# Tuning a minibinder against a cytochrome c domain

The target is a cytochrome c domain-containing protein from Verrucomicrobiota, possibly just one domain of the full protein. The binding site consists mostly of loops, with a lysine-rich stretch lying near a run of acidic residues and several hydrophobic side chains.

Target sequence: MKPTLLTLSAMAFAIGSLSITNASAQDAPVDFEKQILPILDAKCMSCHAKEHEDNGRIKKPKSGLALDSATAIMKGGKVEPEKTVVAGKADESWLLKSLLLPEDDDMFMPPKGDHVTPEEQALIKQWIEQGANFGAWKGNE

The starting design is a helical minibinder of 86 residues: PTPEEILRELERELKEIRVRVMDANTPEEDREIVRLVKRVVREYKRRVRGSRRAVRKVERRARRFVEFLKLNLDGVSEEEPREVLR

Predicted starting complex, target first:
């Protein structure tokens, strides 16, 4: 009696157990132009843009703070201008601190319109912690 | 109303005025805001004049708000917002 063996041909795909390491010990670089600029444009630049004409009237940046160019952001406004954005130190930067004040504080921002959301605040914080890089963006110099 | 309630009303008025400050674009608008704040401070001091503590609170709050006006009212000298306190 001849034993008939049916060999099951299993094609073993080489499944390298690629451990998809969540080894990003650092968050992905925040892209200023794609992720931060829309927040500033939507919620800050109505009051914080370089001097310009609007409906026949001259509009100046409030507190001397313009946020519509990389140079102006790093120059800062009248209040501790060197501390508007402190690269690598978000908790020392007035751009973030003013968003976190109590709403009834005179320095709370924005004073009207939509607030900056917790998710948007976290992006701004992360961007500053990563060194406040603008990439190729220069804005309205 | 209690002095505390009157002080809360003052805070609501000043919050509304902060919005007007951020919308102002001319020296005339800036001067109008200074006059408005002066009238508001005088009225609220009058409304709480029976409480010396509350009067001092209004005055202290006005001094803080004058600093905000100095930062944001570019169409007036730094001395003009101090008229609020007189």

On the target, the basic stretch runs from R57 to K62, and the acidic run from E103 to D106, followed by M107, F108 and M109. The binder meets them mainly with helices 1 and 3.

All structures and binding effects here are computed, and none is measured in the lab. Each round makes one or two substitutions in the parent sequence, meaning the best design so far, and is judged against it.

## 1. N72F/P81V

Binder N72, in helix 3, hydrogen-bonds to the backbone of target S63. P81, in helix 4, has no lasting contact with the target. What does N72F/P81V do to binding?

Result: It enhances predicted binding, and this variant becomes the parent sequence.

F72 nestles against target K62, S63, M107 and M109. Elsewhere, binder R18 gains a hydrogen bond to the target's F108 backbone, M22 reaches M109, and L71 forms a backbone hydrogen bond with S63. An aromatic ring among methionines is a plausible source of the gain, though P81V may contribute.

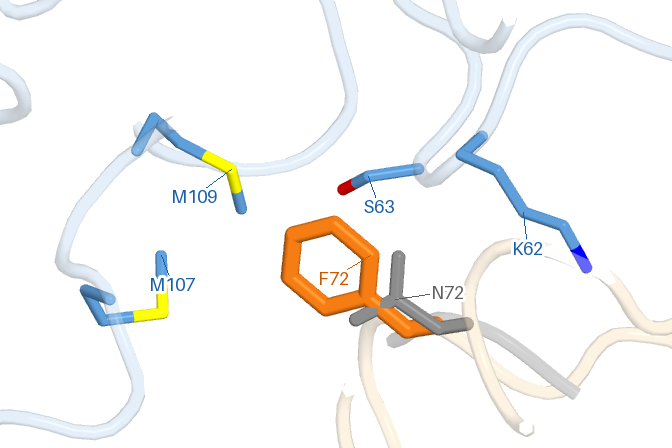
N72F beside target K62, S63, M107 and M109, with the old side chain gray, the new one orange and target residues blue. Here and below, any dashes link polar atoms that lie close in one sampled model; some don't hold up in repeat predictions, and the text doesn't count them.

## 2. F72M

The binder's new F72 rests on target K62, S63, M107 and M109. After F72M, does the binder hold the target more or less avidly?

Result: Less avidly, the prediction suggests.

Methionine keeps S63 and M107 but loses K62 and M109. Binder V19 also leaves target K112, while N25 picks up K59. A flexible chain probably fills this patch less well than a broad ring.

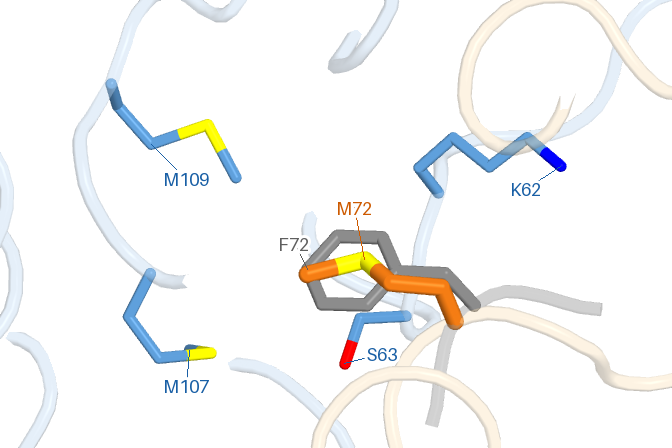
F72M with target K62, S63, M107 and M109.

## 3. E11K/F68K

Binder E11, in helix 1, only grazes target D104, while F68, in helix 3, lies against D106. Does binding get worse or better with E11K/F68K?

Result: Far worse, by prediction.

K11 finds no stable partner, and K68 touches target D106 and M107. Binder M22 loses target M109, F65 loses D106, and L71 loses its bond to S63. Lysines near an acidic loop look attractive, but removing the ring may loosen the surrounding packing. Either substitution could be responsible.

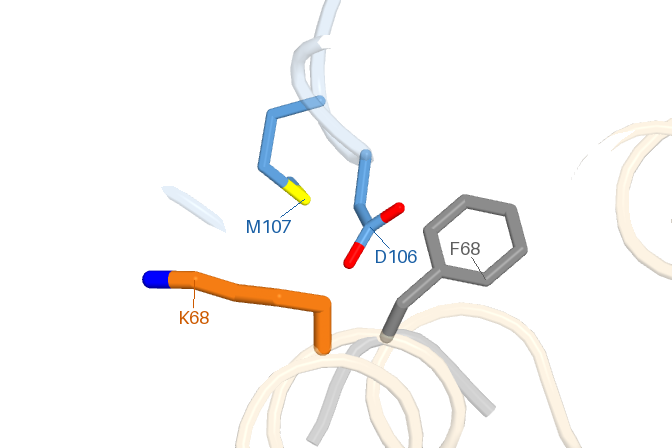
F68K with target D106 and M107.

## 4. R18D

Binder R18, in helix 1, hydrogen-bonds to the backbone of target D106 and F108 and leans on D106 and P111. Does R18D tend to improve or spoil binding?

Result: It tends to spoil predicted binding, and severely.

The binder no longer has a reliable placement on the target. Aspartate cannot donate hydrogen bonds to backbone carbonyls, and the acidic loop probably repels it.

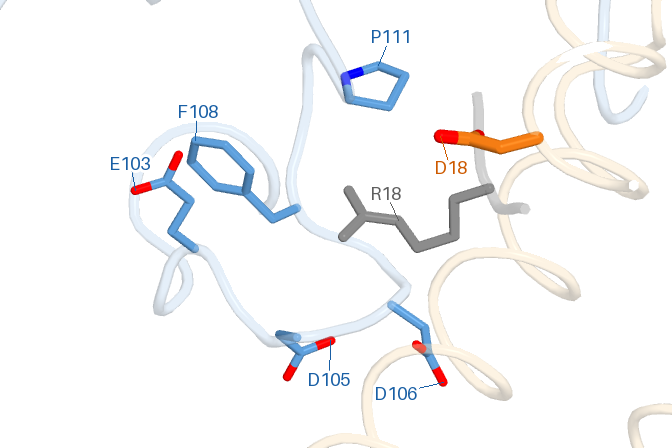
R18D overlaid on the parent's pose, with target E103, D105, D106, F108 and P111.

## 5. E83D

Binder E83 sits in helix 4 and has no persistent target partner. Is it true that E83D would leave binding unaffected?

Result: Yes, predicted binding is essentially unaffected, and the parent sequence stays.

D83 makes no lasting contact either, so keeping the charge on a shorter chain probably matters little. Elsewhere, binder N25 gains contact with target K59, and E29 loses its salt bridge to R57.

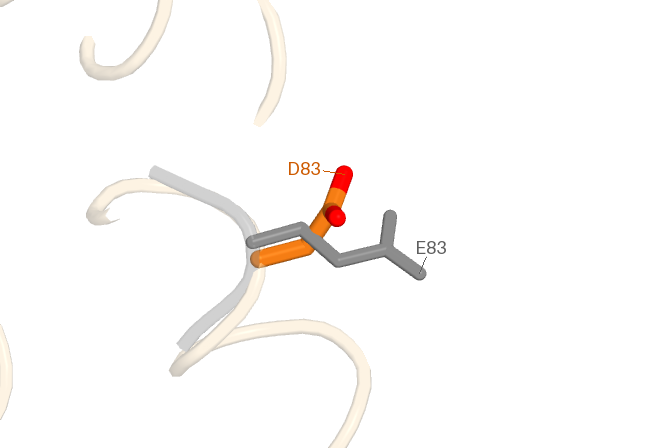
E83D, with no target residue near enough to draw.

## 6. D23W/L71N

Binder D23, in helix 1, forms a salt bridge with target K112. L71, in helix 3, touches target V79 and M107 and makes backbone hydrogen bonds with S63 and K78. Is D23W/L71N affinity-enhancing, affinity-reducing or affinity-neutral?

Result: Affinity-reducing, as modelled.

W23 gives up the salt bridge and merely brushes target S46 and K59. N71 retains S63 and V79 but loses K78 and M107. The missing charge pair and the thinner hydrophobic packing could both contribute.

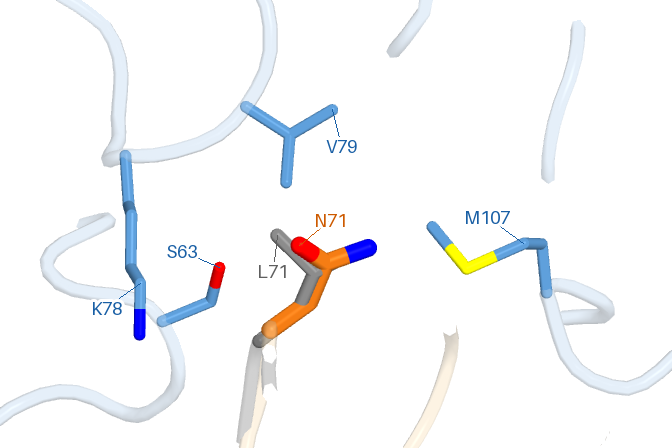
L71N with target S63, K78, V79 and M107.

## 7. R18M/D23R

Binder R18 holds the target backbone at D106 and F108, and D23 pairs with target K112. What does R18M/D23R do to binding?

Result: It greatly impairs predicted binding.

No dependable binding arrangement emerges. Methionine lacks arginine's hydrogen-bond donors, and R23 would put a positive charge near K112. Both are plausible causes, and this round cannot separate them.

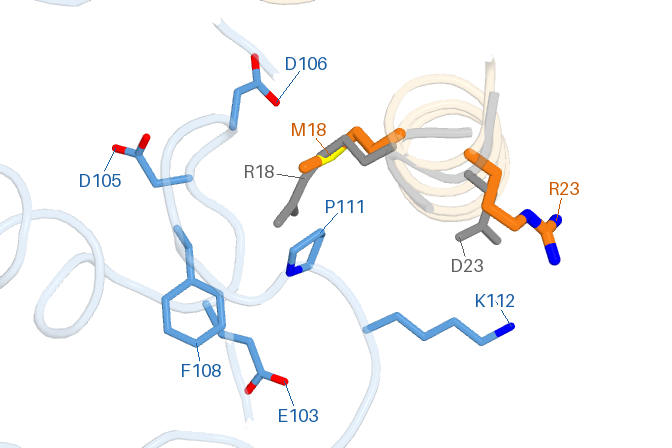
R18M/D23R with target E103, D105, D106, F108, P111 and K112.

## 8. F68N/F72L

In binder helix 3, F68 contacts target D106, and F72 covers K62, S63, M107 and M109. After F68N/F72L, does the binder bind more or less avidly?

Result: Much less avidly, it seems from the prediction.

N68 hydrogen-bonds to D106 and touches M107, but L72 only skims K62, S63 and M109. The new polar contact apparently cannot make up for removing both rings.

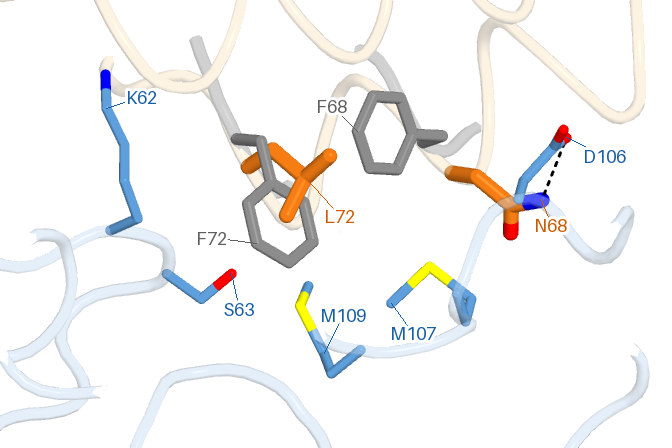
F68N/F72L with target K62, S63, D106, M107 and M109.

## 9. R18H

Binder R18 reaches the backbone of both D106 and F108 on the target. Does binding get worse or better with R18H?

Result: Worse, most likely, going by the prediction.

H18 keeps the D106 bond and the packing against D106 and P111, but misses F108. Binder L71 also loses its bond to target S63. Shorter and mostly uncharged, histidine seems only a partial stand-in.

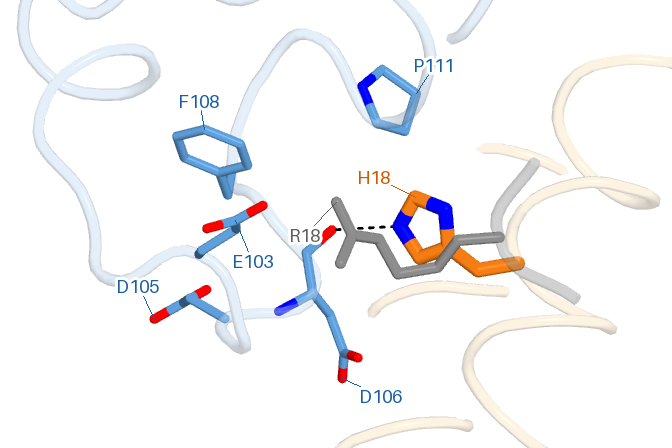
R18H with target E103, D105, D106, F108 and P111.

## 10. R18S

Besides making hydrogen bonds, the long chain of binder R18 lies against target D106 and P111. Does R18S tend to improve or spoil binding?

Result: It tends to spoil computed binding.

The binder still docks, and its N25 gains contact with target K59, but S18 has no consistent partner. Serine is probably too short to reach the loop.

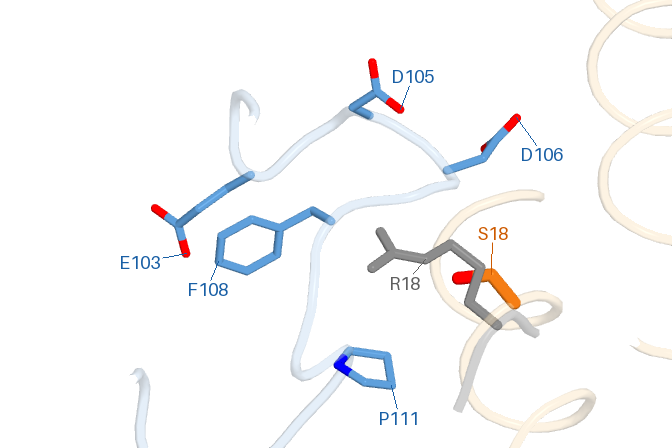
R18S with target E103, D105, D106, F108 and P111.

## 11. R18N/R61H

Binder R18 bonds to the backbone of target D106, while R61, in helix 3, forms a salt bridge with its side chain. Would R18N/R61H leave binding unaffected?

Result: No, predicted binding would drop sharply.

The complex is too uncertain for contacts to be read. Removing both positive charges around D106 likely weakens the hold on the acidic loop, though each substitution's share is unknown.

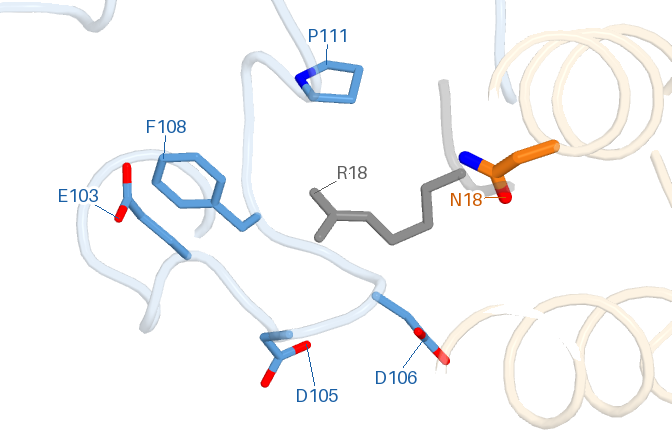
R18N with target E103, D105, D106, F108 and P111.

## 12. V21E

Binder V21, late in helix 1, makes a backbone hydrogen bond with target K62. Does V21E count as affinity-enhancing, affinity-reducing or affinity-neutral?

Result: Strongly affinity-reducing, as computed.

The binder finds no convincing position. A backbone bond alone does not explain this, since glutamate could make it too. Perhaps the spot needs a compact, nonpolar side chain.

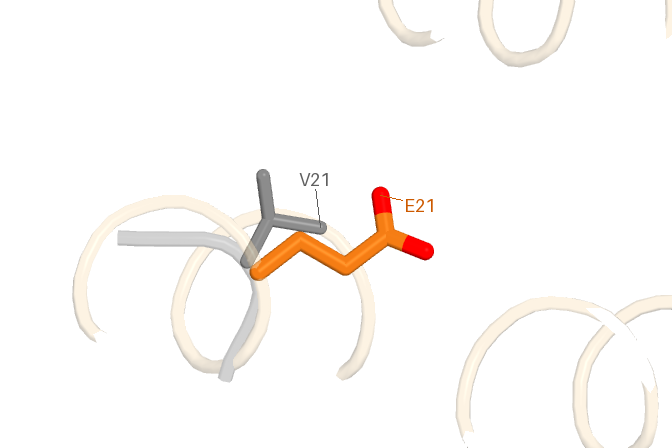
V21E overlaid on the parent's pose, with no target residue near enough to draw.

## 13. R18E

Binder R18 donates hydrogen bonds to the target backbone at D106 and F108. What does R18E do to binding?

Result: It is predicted to impair binding severely.

As with aspartate, the docking becomes unreliable. The extra length does not help, which suggests that an acidic group is a poor match for this loop.

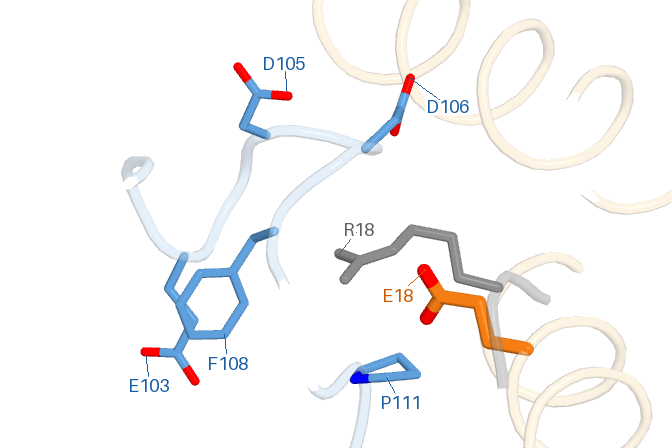
R18E overlaid on the parent's pose, with target E103, D105, D106, F108 and P111.

## 14. V21K/R64H

Binder V21 has its backbone bond with target K62, and R64, in helix 3, makes glancing contact with D106. After V21K/R64H, is binding more or less avid?

Result: Far less avid, the modelling suggests.

No well-defined complex results. R64H may play a part, but together with V21E, this hints that position 21 tolerates neither charge.

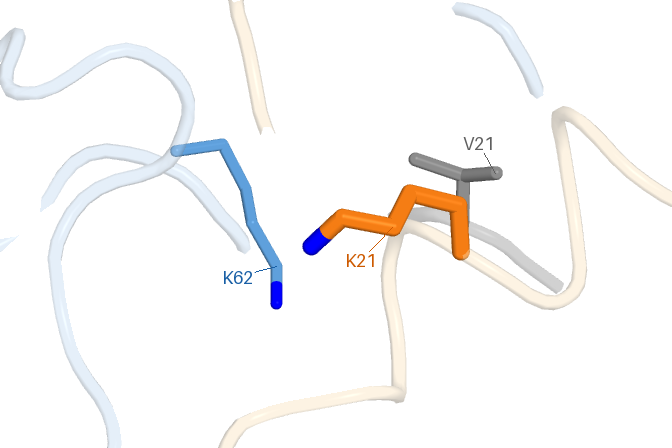
V21K with target K62.

## 15. V19D/T26Y

Binder V19, in helix 1, rests against target K112. T26, in the following loop, has no regular target contact. Does binding get worse or better with V19D/T26Y?

Result: Much worse, according to the prediction.

The binder's placement becomes uncertain. Aspartate might have paired with K112, but it removes nonpolar surface and is a poor helix former. An effect of T26Y cannot be excluded.

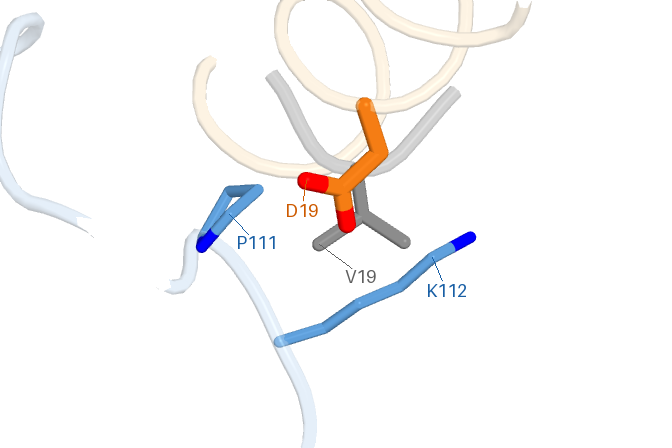
V19D with target P111 and K112.

## 16. R18K/L71D

Binder R18 bonds to target D106 and F108, while L71 touches V79 and M107 and has backbone bonds with S63 and K78. Does R18K/L71D tend to improve or spoil binding?

Result: It seems to do neither in the prediction, so the parent sequence stays.

K18 keeps arginine's backbone bonds and adds one to target D105. D71 retains S63 and V79 but loses K78 and M107. A gain and a loss may be cancelling.

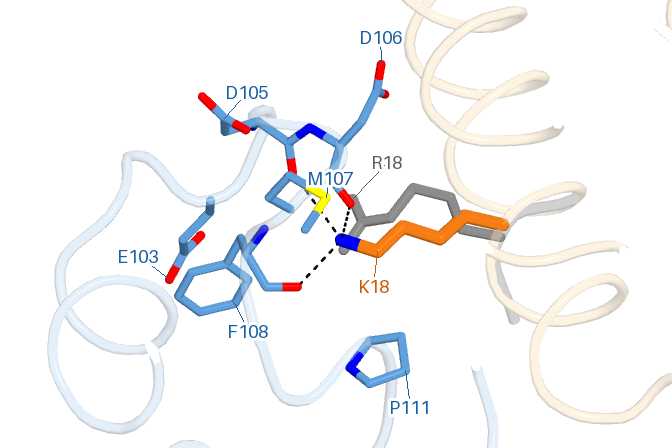
R18K with target E103, D105, D106, M107, F108 and P111.

## 17. R18K

Binder R18, bonded to target D106 and F108, now changes while L71 stays in place. Is it true that R18K alone would leave binding unaffected?

Result: No, predicted binding would rise. This variant becomes the parent sequence.

K18 hydrogen-bonds to the backbone of target D105, D106 and F108 and lies against P111. Its compact ammonium group seems to suit this cluster of carbonyls better than arginine's flat guanidinium. The comparison also indicates that L71D cancels the benefit in round 16.

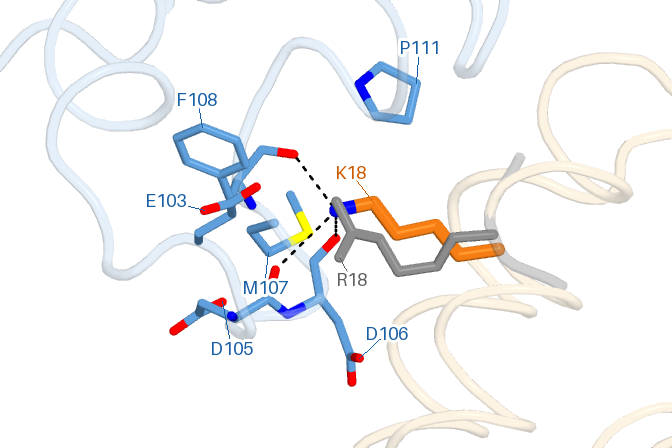
R18K with target E103, D105, D106, M107, F108 and P111.

## 18. N25D/D30N

Binder N25, in the loop after helix 1, touches target K59. D30, in helix 2, has no sustained target contact. Is N25D/D30N affinity-enhancing, affinity-reducing or affinity-neutral?

Result: Affinity-enhancing, as modelled. Both substitutions join the parent sequence.

D25 forms salt bridges with target R57 and K59. These plausibly outweigh the backbone bonds lost between binder K70 and target K78, and between binder L71 and target S63 and K78. D30N is not tested alone, so its contribution is unknown.

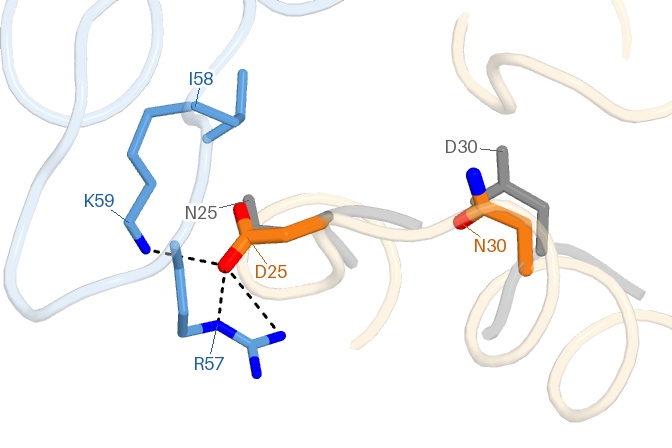
N25D/D30N with target R57, I58 and K59.

## 19. F65H

Binder F65, in helix 3, sits against target D106. What does F65H do to binding?

Result: It leaves predicted binding about the same, and the parent sequence keeps F65.

H65 trades packing for a hydrogen bond to D106, while binder E11 comes close to the like-charged target D104. These effects may roughly balance.

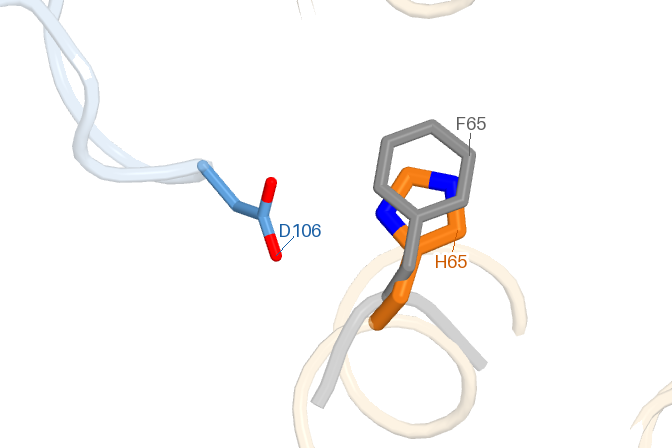
F65H with target D106.

## What this target wants from a binder

The best design comes from round 18 and carries R18K/N25D/D30N/N72F/P81V. It is predicted to bind far better than the starting design, with a confidently modelled interface.

Final sequence: PTPEEILRELERELKEIKVRVMDADTPEENREIVRLVKRVVREYKRRVRGSRRAVRKVERRARRFVEFLKLFLDGVSEEEVREVLR

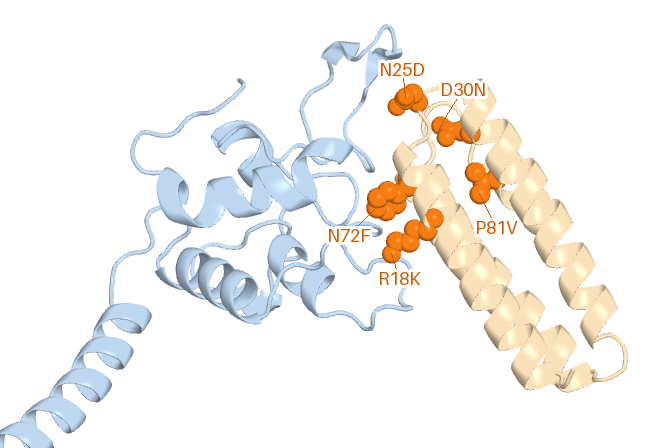
The final complex, with the target pale blue, the binder pale orange and side chains that differ from the start as orange spheres.

The predictions favor a long, positively charged hydrogen-bond donor at binder position 18, facing the backbone of target D105, D106 and F108. Lysine does best, followed by arginine. Histidine and serine fall short, and acidic residues fare far worse.

They also favor hydrophobic packing from helix 3. Phenylalanine beats methionine at binder position 72, beside target M107 and M109, and leucine beats aspartate at 71, beside V79 and M107. Binder F68 looks worth keeping, although it is only replaced alongside other substitutions. Position 65 accepts phenylalanine or histidine.

Around this core, the favored design matches charges. Binder K15 and R61 meet target E103 and D106, while binder D23, D25, E29 and D74 face the target's K112, R57, K59 and K60.

A nearby opposite charge is no guarantee, however. Variants that put a charge in place of binder V19, V21 or F68 all have much weaker predicted binding, though only V21E is tested alone. The predictions favor keeping those positions nonpolar and placing complementary charges where the binder is already polar.